Substitutions in a nanobody against an RNA polymerase alpha subunit

An arginine projecting from a helix, with an aspartate about a turn away, marked the site studied on the target, DNA-directed RNA polymerase subunit alpha from Paraburkholderia. All structures and outcomes described here came from computation, and none from an assay.

Target sequence: MNATPVEVVADSDAVEVLGLHCRITNRLRAASIFCVGDLCRTTARDLMKLPGFGTKSLHEVEAALQRAGRSLRAEEQRS

Starting nanobody sequence: QVQLQESGGGLVQTGGSLRLSCKASGRISSLEKIAWSRQAPGKQREFVASIYWDDGSTYYSGSVKGRFTVSRDNAKETVYLQMNDLKPEDSAVYYCAARDYTKGIAGDDFLNYWGRGTQVTVSS

A model of the two together, with the target as the first chain:
């Protein structure tokens, strides 16, 4: 069996390479988040604004990014 | 206020080439991404290609990869889409869109601004 390495993830890779549930991937693409680079430039707060995107979906996204050595965009400090 | 204006569309035969331009104007200092999407009649809008200002990284849909190239002219705030080996299924209105990192996701879309579109028609 030829396993595909998943440890090398580039900004130009499609979000599908993260191995997320297809419902989550479809939700991201519906919001014009198509590649890993797009997702890494999105905050958790912004993702939670998406319809049908709750804490379980957010956790799955964060876990998938962490496995790839990535993270969502950090929240900006607010007064 | 950001305005996006596409140009360069037209009629071309299968196998031909076109180059589209997207000129951004207004308060463009916080734009981080320019993307091309397209929509054929009766179909949903689909992503084509994009480029980020900060690192120049590009992303292409599978249907255009290897045939289309996105690039930018930093001095003029213009992004180009070079379309080679065109096929009838590439016929659509092509839109450019932009992401402003200060606005986040608004209206359920990562992209905040959209142009009016330019028609590309590829004949058999």
């Amino acid at each position: 069996m030829n396993a595909t390495p998943v440890e090398v993830v580039a900004d130009s890779d499609a979000v599908e390479v993260l191995g997320l549930h297809c419902r989550i991937t479809n939700r991201l693409r519906a919001a014009s988040i198509f590649c890993v680079g797009d997702l890494c430039r999105t905050t958790a707060r912004d993702l939670m604004k998406l319809p049908g995107f709750g804490t379980k979906s957010l956790h799955e996204v964060e876990a998938a990014l962490q496995r790839a050595g990535r993270s969502l965009r950090a929240e900006e400090q607010r007064s | 206020q950001v305005q996006l204006q596409e140009s360069g569309g037209g009629l071309v035969q299968t196998g031909g080439s076109l180059r589209l331009s997207c000129k951004a104007s207004g308060r463009i200092s916080s734009l981080e991404k320019i993307a091309w999407s397209r929509q054929a009649p009766g179909k949903q809008r689909e992503f084509v290609a994009s480029i980020y200002w900060d690192d120049g990284s590009t992303y292409y849909s599978g249907s255009v990869k290897g045939r289309f190239t996105v690039s930018r002219d930093n001095a003029k705030e213009t992004v180009y889409l070079q379309m080679n080996d065109l096929k009838p299924e590439d016929s659509a209105v092509y839109y450019c869109a932009a992401r402003d990192y200060t606005k986040g996701i608004a209206g359920d879309d990562f992209l905040n601004y959209w142009g009016r579109g330019t028609q590309v028609t590829v004949s058999s």

Residues were numbered sequentially along each chain, without an antibody numbering scheme. In the starting design, the nanobody's Asp54 and Asp55 formed salt bridges with that arginine, target Arg41, while its Lys33 and Tyr52 engaged target Asp38. Each trial altered the running best, initially the starting design.

Trial 1 combined I34V in CDR1 with I105P in CDR3. Ile34 had no lasting target contact, whereas Ile105 lay against target Thr42, Asp46 and Leu50, with a backbone hydrogen bond to Asp46. Relative to the running best, the pair lowered predicted affinity. The nanobody shifted, and neither new residue held the target. Proline may have constrained the loop unfavorably, although the substitutions were not separated.

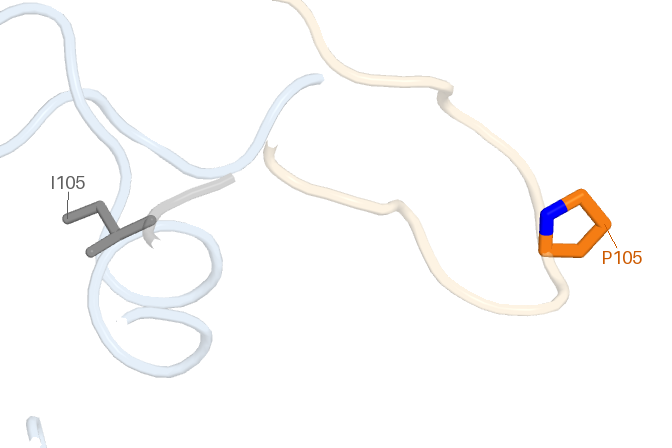
I105P, with the old binder laid onto the new pose and no target residue near enough to draw; close-ups show old side chains in gray, new ones in orange and target residues in blue. Only one of the repeated predictions is pictured each time, with dashes for its possible hydrogen bonds; only those that persist from model to model count as bonds in the text.

Trial 2 paired Y59I in CDR2 with R99W in CDR3. Tyr59 covered target Ser12, Ala14, Phe34 and Cys35, and Arg99 hydrogen-bonded to the backbone of target Arg41. Checked in silico, the pair looked like a large downgrade. The variant could not be placed reliably, and losing either the broad ring or the hydrogen-bond donor could have been responsible.

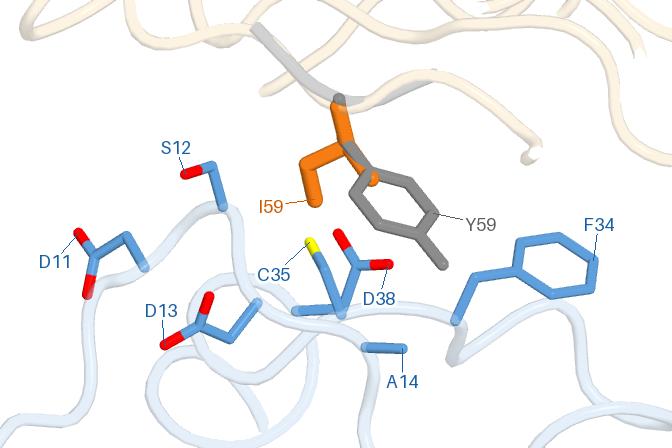
Y59I laid onto the earlier design's pose, near target Ser12, Ala14, Phe34 and Cys35.

Trial 3 made L111A in CDR3, where the leucine rested on target Ser32. The variant was predicted to be far less able to bind. No dependable binding arrangement emerged. That small contact hardly explained the loss, so the leucine may also have supported the loop's shape.

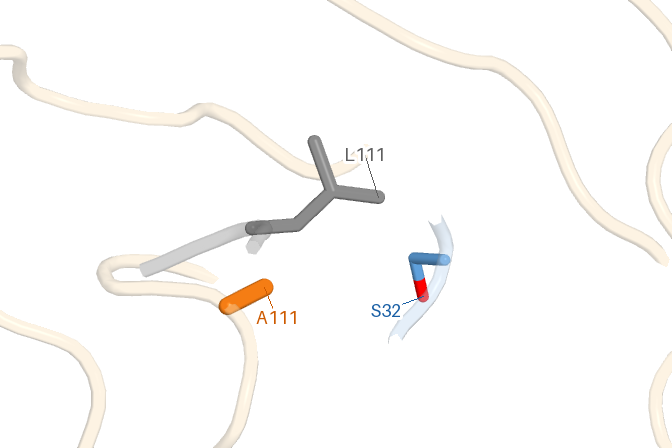
L111A laid onto the earlier design's pose, beside target Ser32.

Trial 4 introduced Y59W and D109Y. Tyr59 spanned the patch around target Phe34, and Asp109 in CDR3 hydrogen-bonded to target Ser32. Swapped into the running best, they impaired modelled binding. Trp59 kept target Phe34 and Cys35 but lost Ser12 and Ala14, and Tyr109 merely grazed target Ala30 to Ser32. The nanobody's Ile105 also lost its backbone bond to target Asp46. Either larger ring may have fitted poorly.

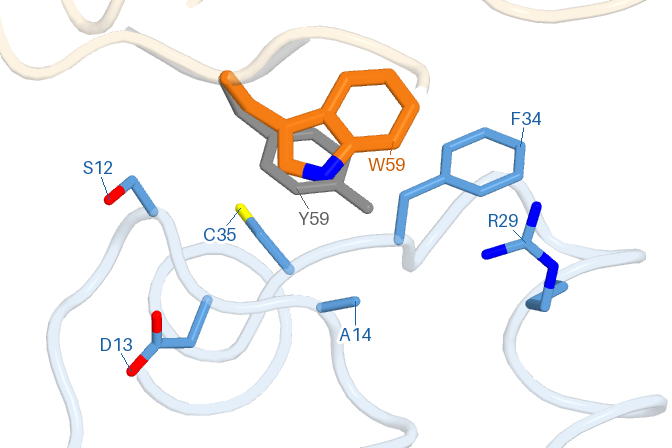
Y59W near target Ser12, Ala14, Phe34 and Cys35.

Trial 5 tested L111K, replacing the leucine that met target Ser32. Against the running best, it reduced predicted affinity. The nanobody adopted a different pose in which Lys111 made no persistent contact. As with alanine, the loss of a branched hydrophobic side chain may have unsettled CDR3.

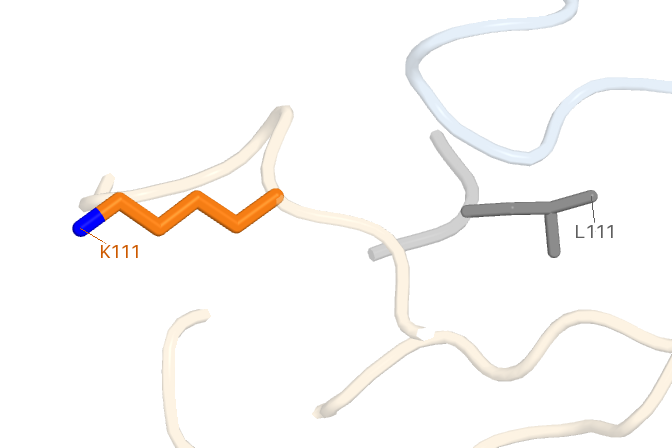
L111K, with the old binder laid onto the new pose and no target residue near enough to draw.

Trial 6 made E32I in CDR1, where the glutamate formed a salt bridge with target Arg73. In silico, this appeared to be a major step down. The complex had no well-defined pose. A hydrophobic side chain was probably ill-suited to a position near target Arg41 and Arg73.

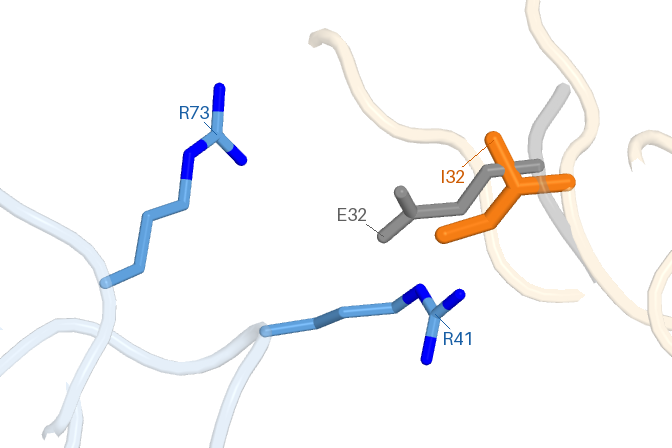
E32I with target Arg41 and Arg73.

Trial 7 replaced the same salt-bridging glutamate through E32D. The variant was expected to be better able to bind, and it became the running best. Asp32 lost the bridge and only brushed target Arg41, while the nanobody's Tyr101 gained a backbone hydrogen bond to target Arg73. The bridge itself was therefore dispensable. The shorter acid may have preserved a favorable charge while giving CDR3 access to that arginine.

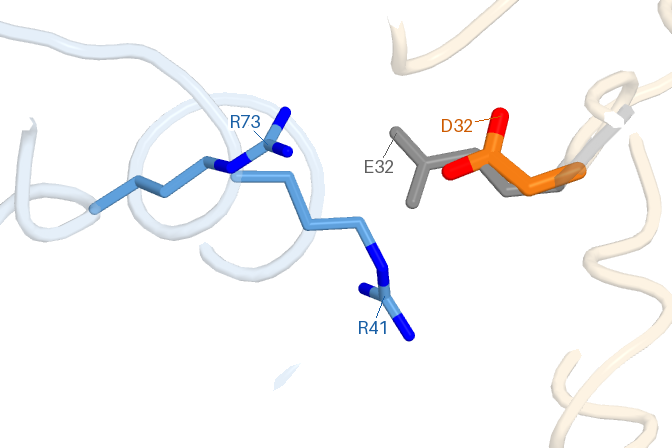
E32D with target Arg41 and Arg73.

Trial 8 combined G104P and L111F in CDR3. Gly104 lightly touched target Asp46, and Leu111 lay on target Ser32. Placed in the running best, the pair severely impaired predicted binding. No credible pose was obtained. Proline could have blocked a backbone conformation open to glycine, but position 111 had also proved sensitive.

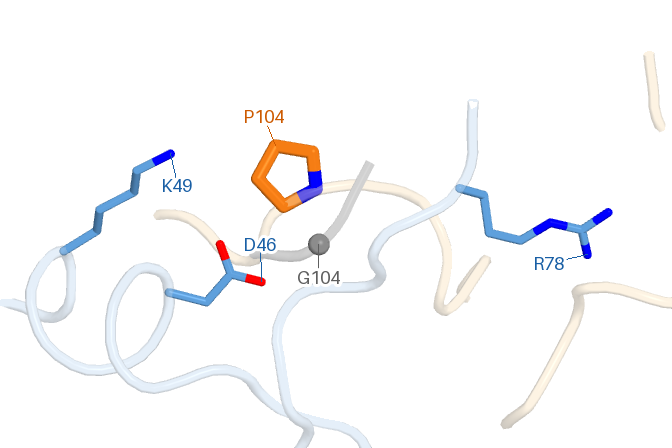
G104P near target Asp46, Lys49 and Arg78.

Trial 9 made R99E and Y101W in CDR3. Arg99 bonded to the backbone of target Arg41, despite the like charge of target Arg73 nearby, and Tyr101 lay against Arg73 with a backbone hydrogen bond to it. Compared with the running best, computed affinity fell sharply. The variant's position on the target was uncertain. Glutamate could not donate a hydrogen bond as arginine did, which may have outweighed any charge benefit, though the tryptophan could also have interfered.

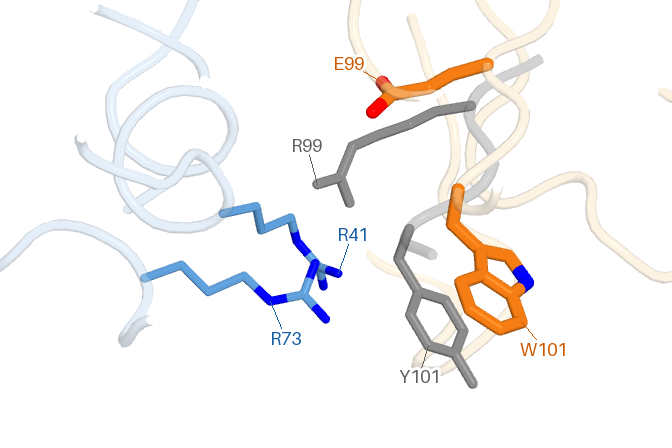
R99E and Y101W with target Arg41 and Arg73.

Trial 10 paired I105F with D108G in CDR3. Ile105 contacted target Thr42, Asp46 and Leu50, with backbone hydrogen bonds to Asp46 and Lys49, and Asp108 rested on target Pro51. The computed result looked like an upgrade, and both substitutions were carried forward. Phe105 gave up those bonds and settled against target Ala31, Lys49, Leu50 and Pro51, while Gly108 skimmed target Ala30 and Ala31. The nanobody's Arg99 gained hydrogen bonds to target Thr42 and the Asp38 backbone, and no longer lay close to target Arg73. The loop apparently found a better seat, for which neither substitution alone could be credited.

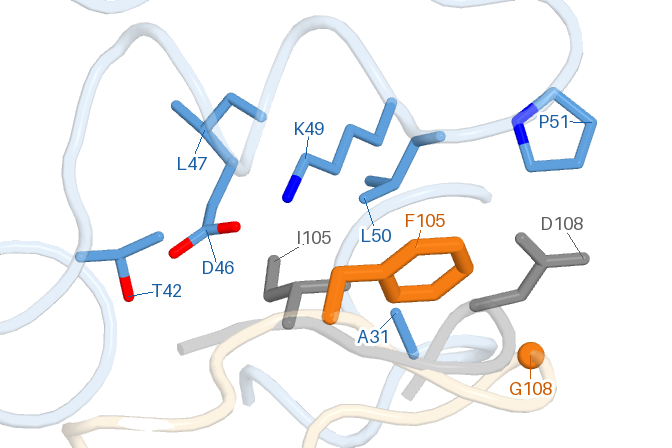
I105F and D108G near target Ala31, Asp46, Lys49, Leu50 and Pro51.

Trial 11 introduced Y52W in CDR2 with G104L. Tyr52 hydrogen-bonded to target Asp38 and leaned on Arg41, while Gly104 sat at the edge of target Asp46. The variant was predicted to bind much less well. Trp52 touched both of the tyrosine's partners without the hydrogen bond, and Leu104 made only glancing contacts. The nanobody's Arg99 lost its newly gained bonds, suggesting that added bulk at either position had displaced CDR3.

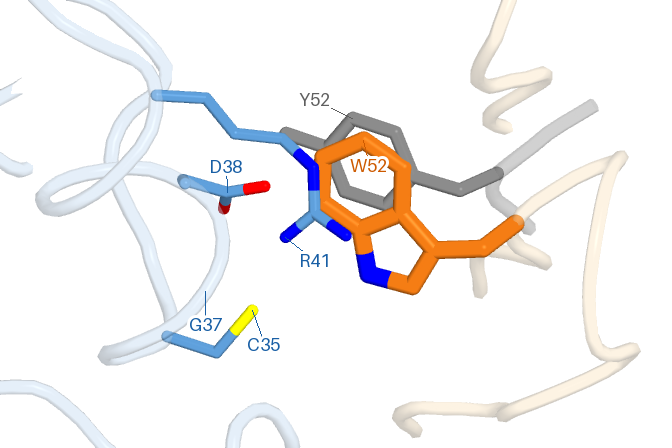
Y52W near target Cys35, Gly37, Asp38 and Arg41.

Trial 12 tested F110R in CDR3. Phe110 nestled among target Ala31, Ile33, Thr42, Asp46 and Leu50, and shared a backbone hydrogen bond with Ala31. In the running best, the substitution greatly weakened modelled binding. No trustworthy pose remained, probably because a charged side chain could not replace a ring in this largely nonpolar hollow.

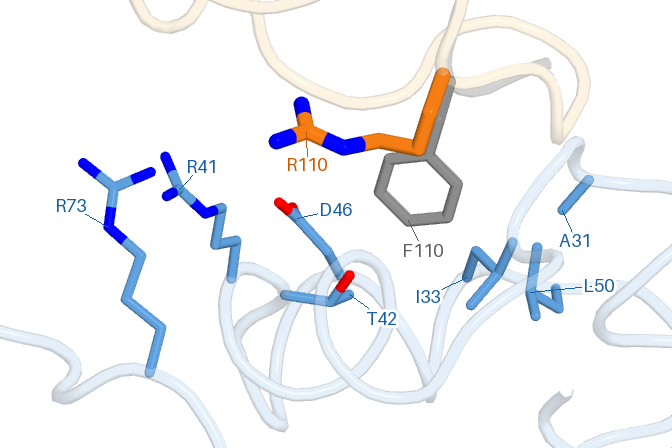
F110R among target Ala31, Ile33, Thr42, Asp46 and Leu50.

Trial 13 made F105D, replacing the ring that lay on target Ala31, Lys49, Leu50 and Pro51. With the running best as the baseline, it raised predicted affinity and was retained. Asp105 kept only the contact with target Leu50, and the nanobody's Gly108 gained a backbone hydrogen bond to target Arg27. The smaller residue may have let the loop settle. Nearby target Lys49 might also have favored an acid, although no salt bridge appeared.

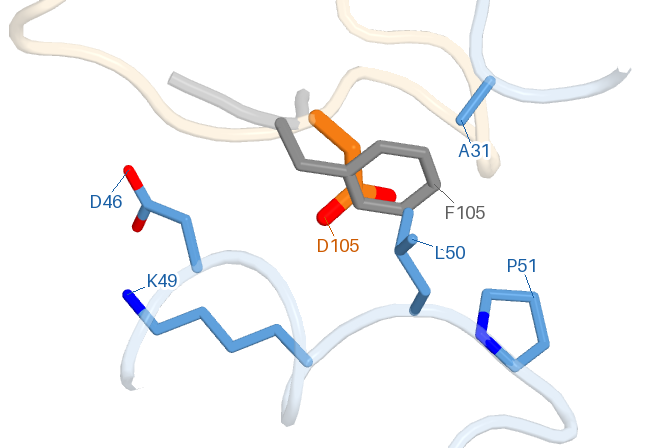
F105D near target Lys49, Leu50 and Pro51.

Trial 14 made S57G in CDR2, where the serine only grazed target Arg41. In silico, the effect looked neutral, and the serine was kept. Gly57 had no stable contact, while the nanobody's Tyr52 added contact with target Gly37 and a hydrogen bond to the Asp38 backbone. The serine side chain seemed to contribute little.

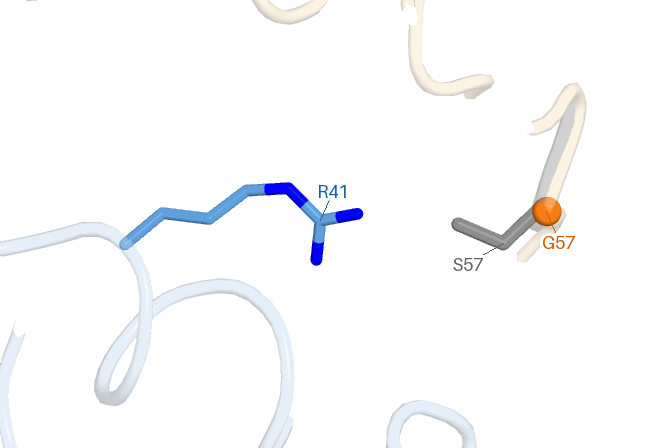
S57G beside target Arg41.

Trial 15 combined Y59A and G104Y. Tyr59 covered the patch around target Phe34, and Gly104 just reached target Asp46. The variant was expected to be far less able to bind. Ala59 kept target Ser12 and Cys35 but lost Ala14 and Phe34. Tyr104 pressed on target Asp46, and the neighboring Asp105 lost target Leu50. The missing ring, crowding in CDR3 or both could have accounted for the decline.

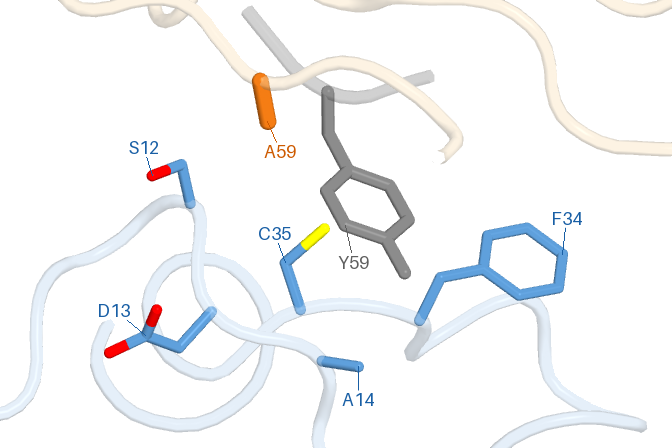
Y59A near target Ser12, Ala14, Phe34 and Cys35.

Trial 16 tested G104D, at the glycine bordering target Asp46. Introduced into the running best, it strongly impaired predicted binding. The variant had no reliable placement. Repulsion from Asp46 was plausible, but every replacement here had accompanied a large loss, suggesting a broader need for glycine's small size or flexibility.

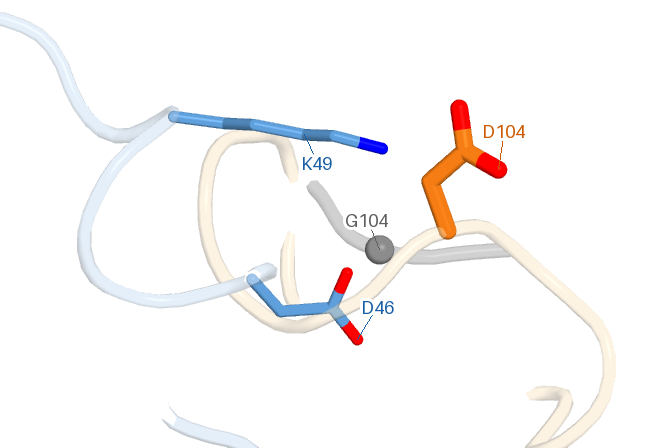
G104D laid onto the earlier design's pose, near target Asp46 and Lys49.

The best design overall came from trial 13 and differed from the start by E32D, I105D and D108G. It was predicted to bind far better than the starting nanobody, with a confidently modelled interface.

Final nanobody sequence: QVQLQESGGGLVQTGGSLRLSCKASGRISSLDKIAWSRQAPGKQREFVASIYWDDGSTYYSGSVKGRFTVSRDNAKETVYLQMNDLKPEDSAVYYCAARDYTKGDAGGDFLNYWGRGTQVTVSS

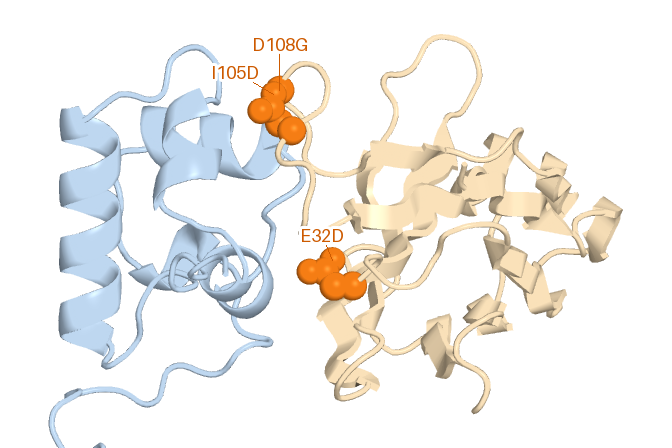
The final complex, with the target in pale blue, the binder in pale orange and side chains that differ from the start as orange spheres.

The predictions favored a binder that met the target's charged center with complementary groups: Asp54 and Asp55 for target Arg41, Lys33 and Tyr52 for target Asp38, and Arg99 as a donor to target Thr42 and the nearby backbone. Aromatic rings covered the flanks, with Phe110 in the hollow by target Ile33 and Leu50, Phe47 and Tyr59 on target Phe34, and Tyr101 on target Arg73. The binder's Asp109 and Leu111 met target Ser32. Several of these assignments rested only on modelled contacts or paired substitutions.

Single substitutions gave the firmest guidance. They favored a short acid at binder positions 32 and 105, glycine at 104, phenylalanine at 110 and leucine at 111. Glycine at 108 suited the best design but was never tested alone. The predictions argued against a hydrophobic residue at 32, a positive charge at 110, a smaller or charged residue at 111, and replacing the glycine beside target Asp46.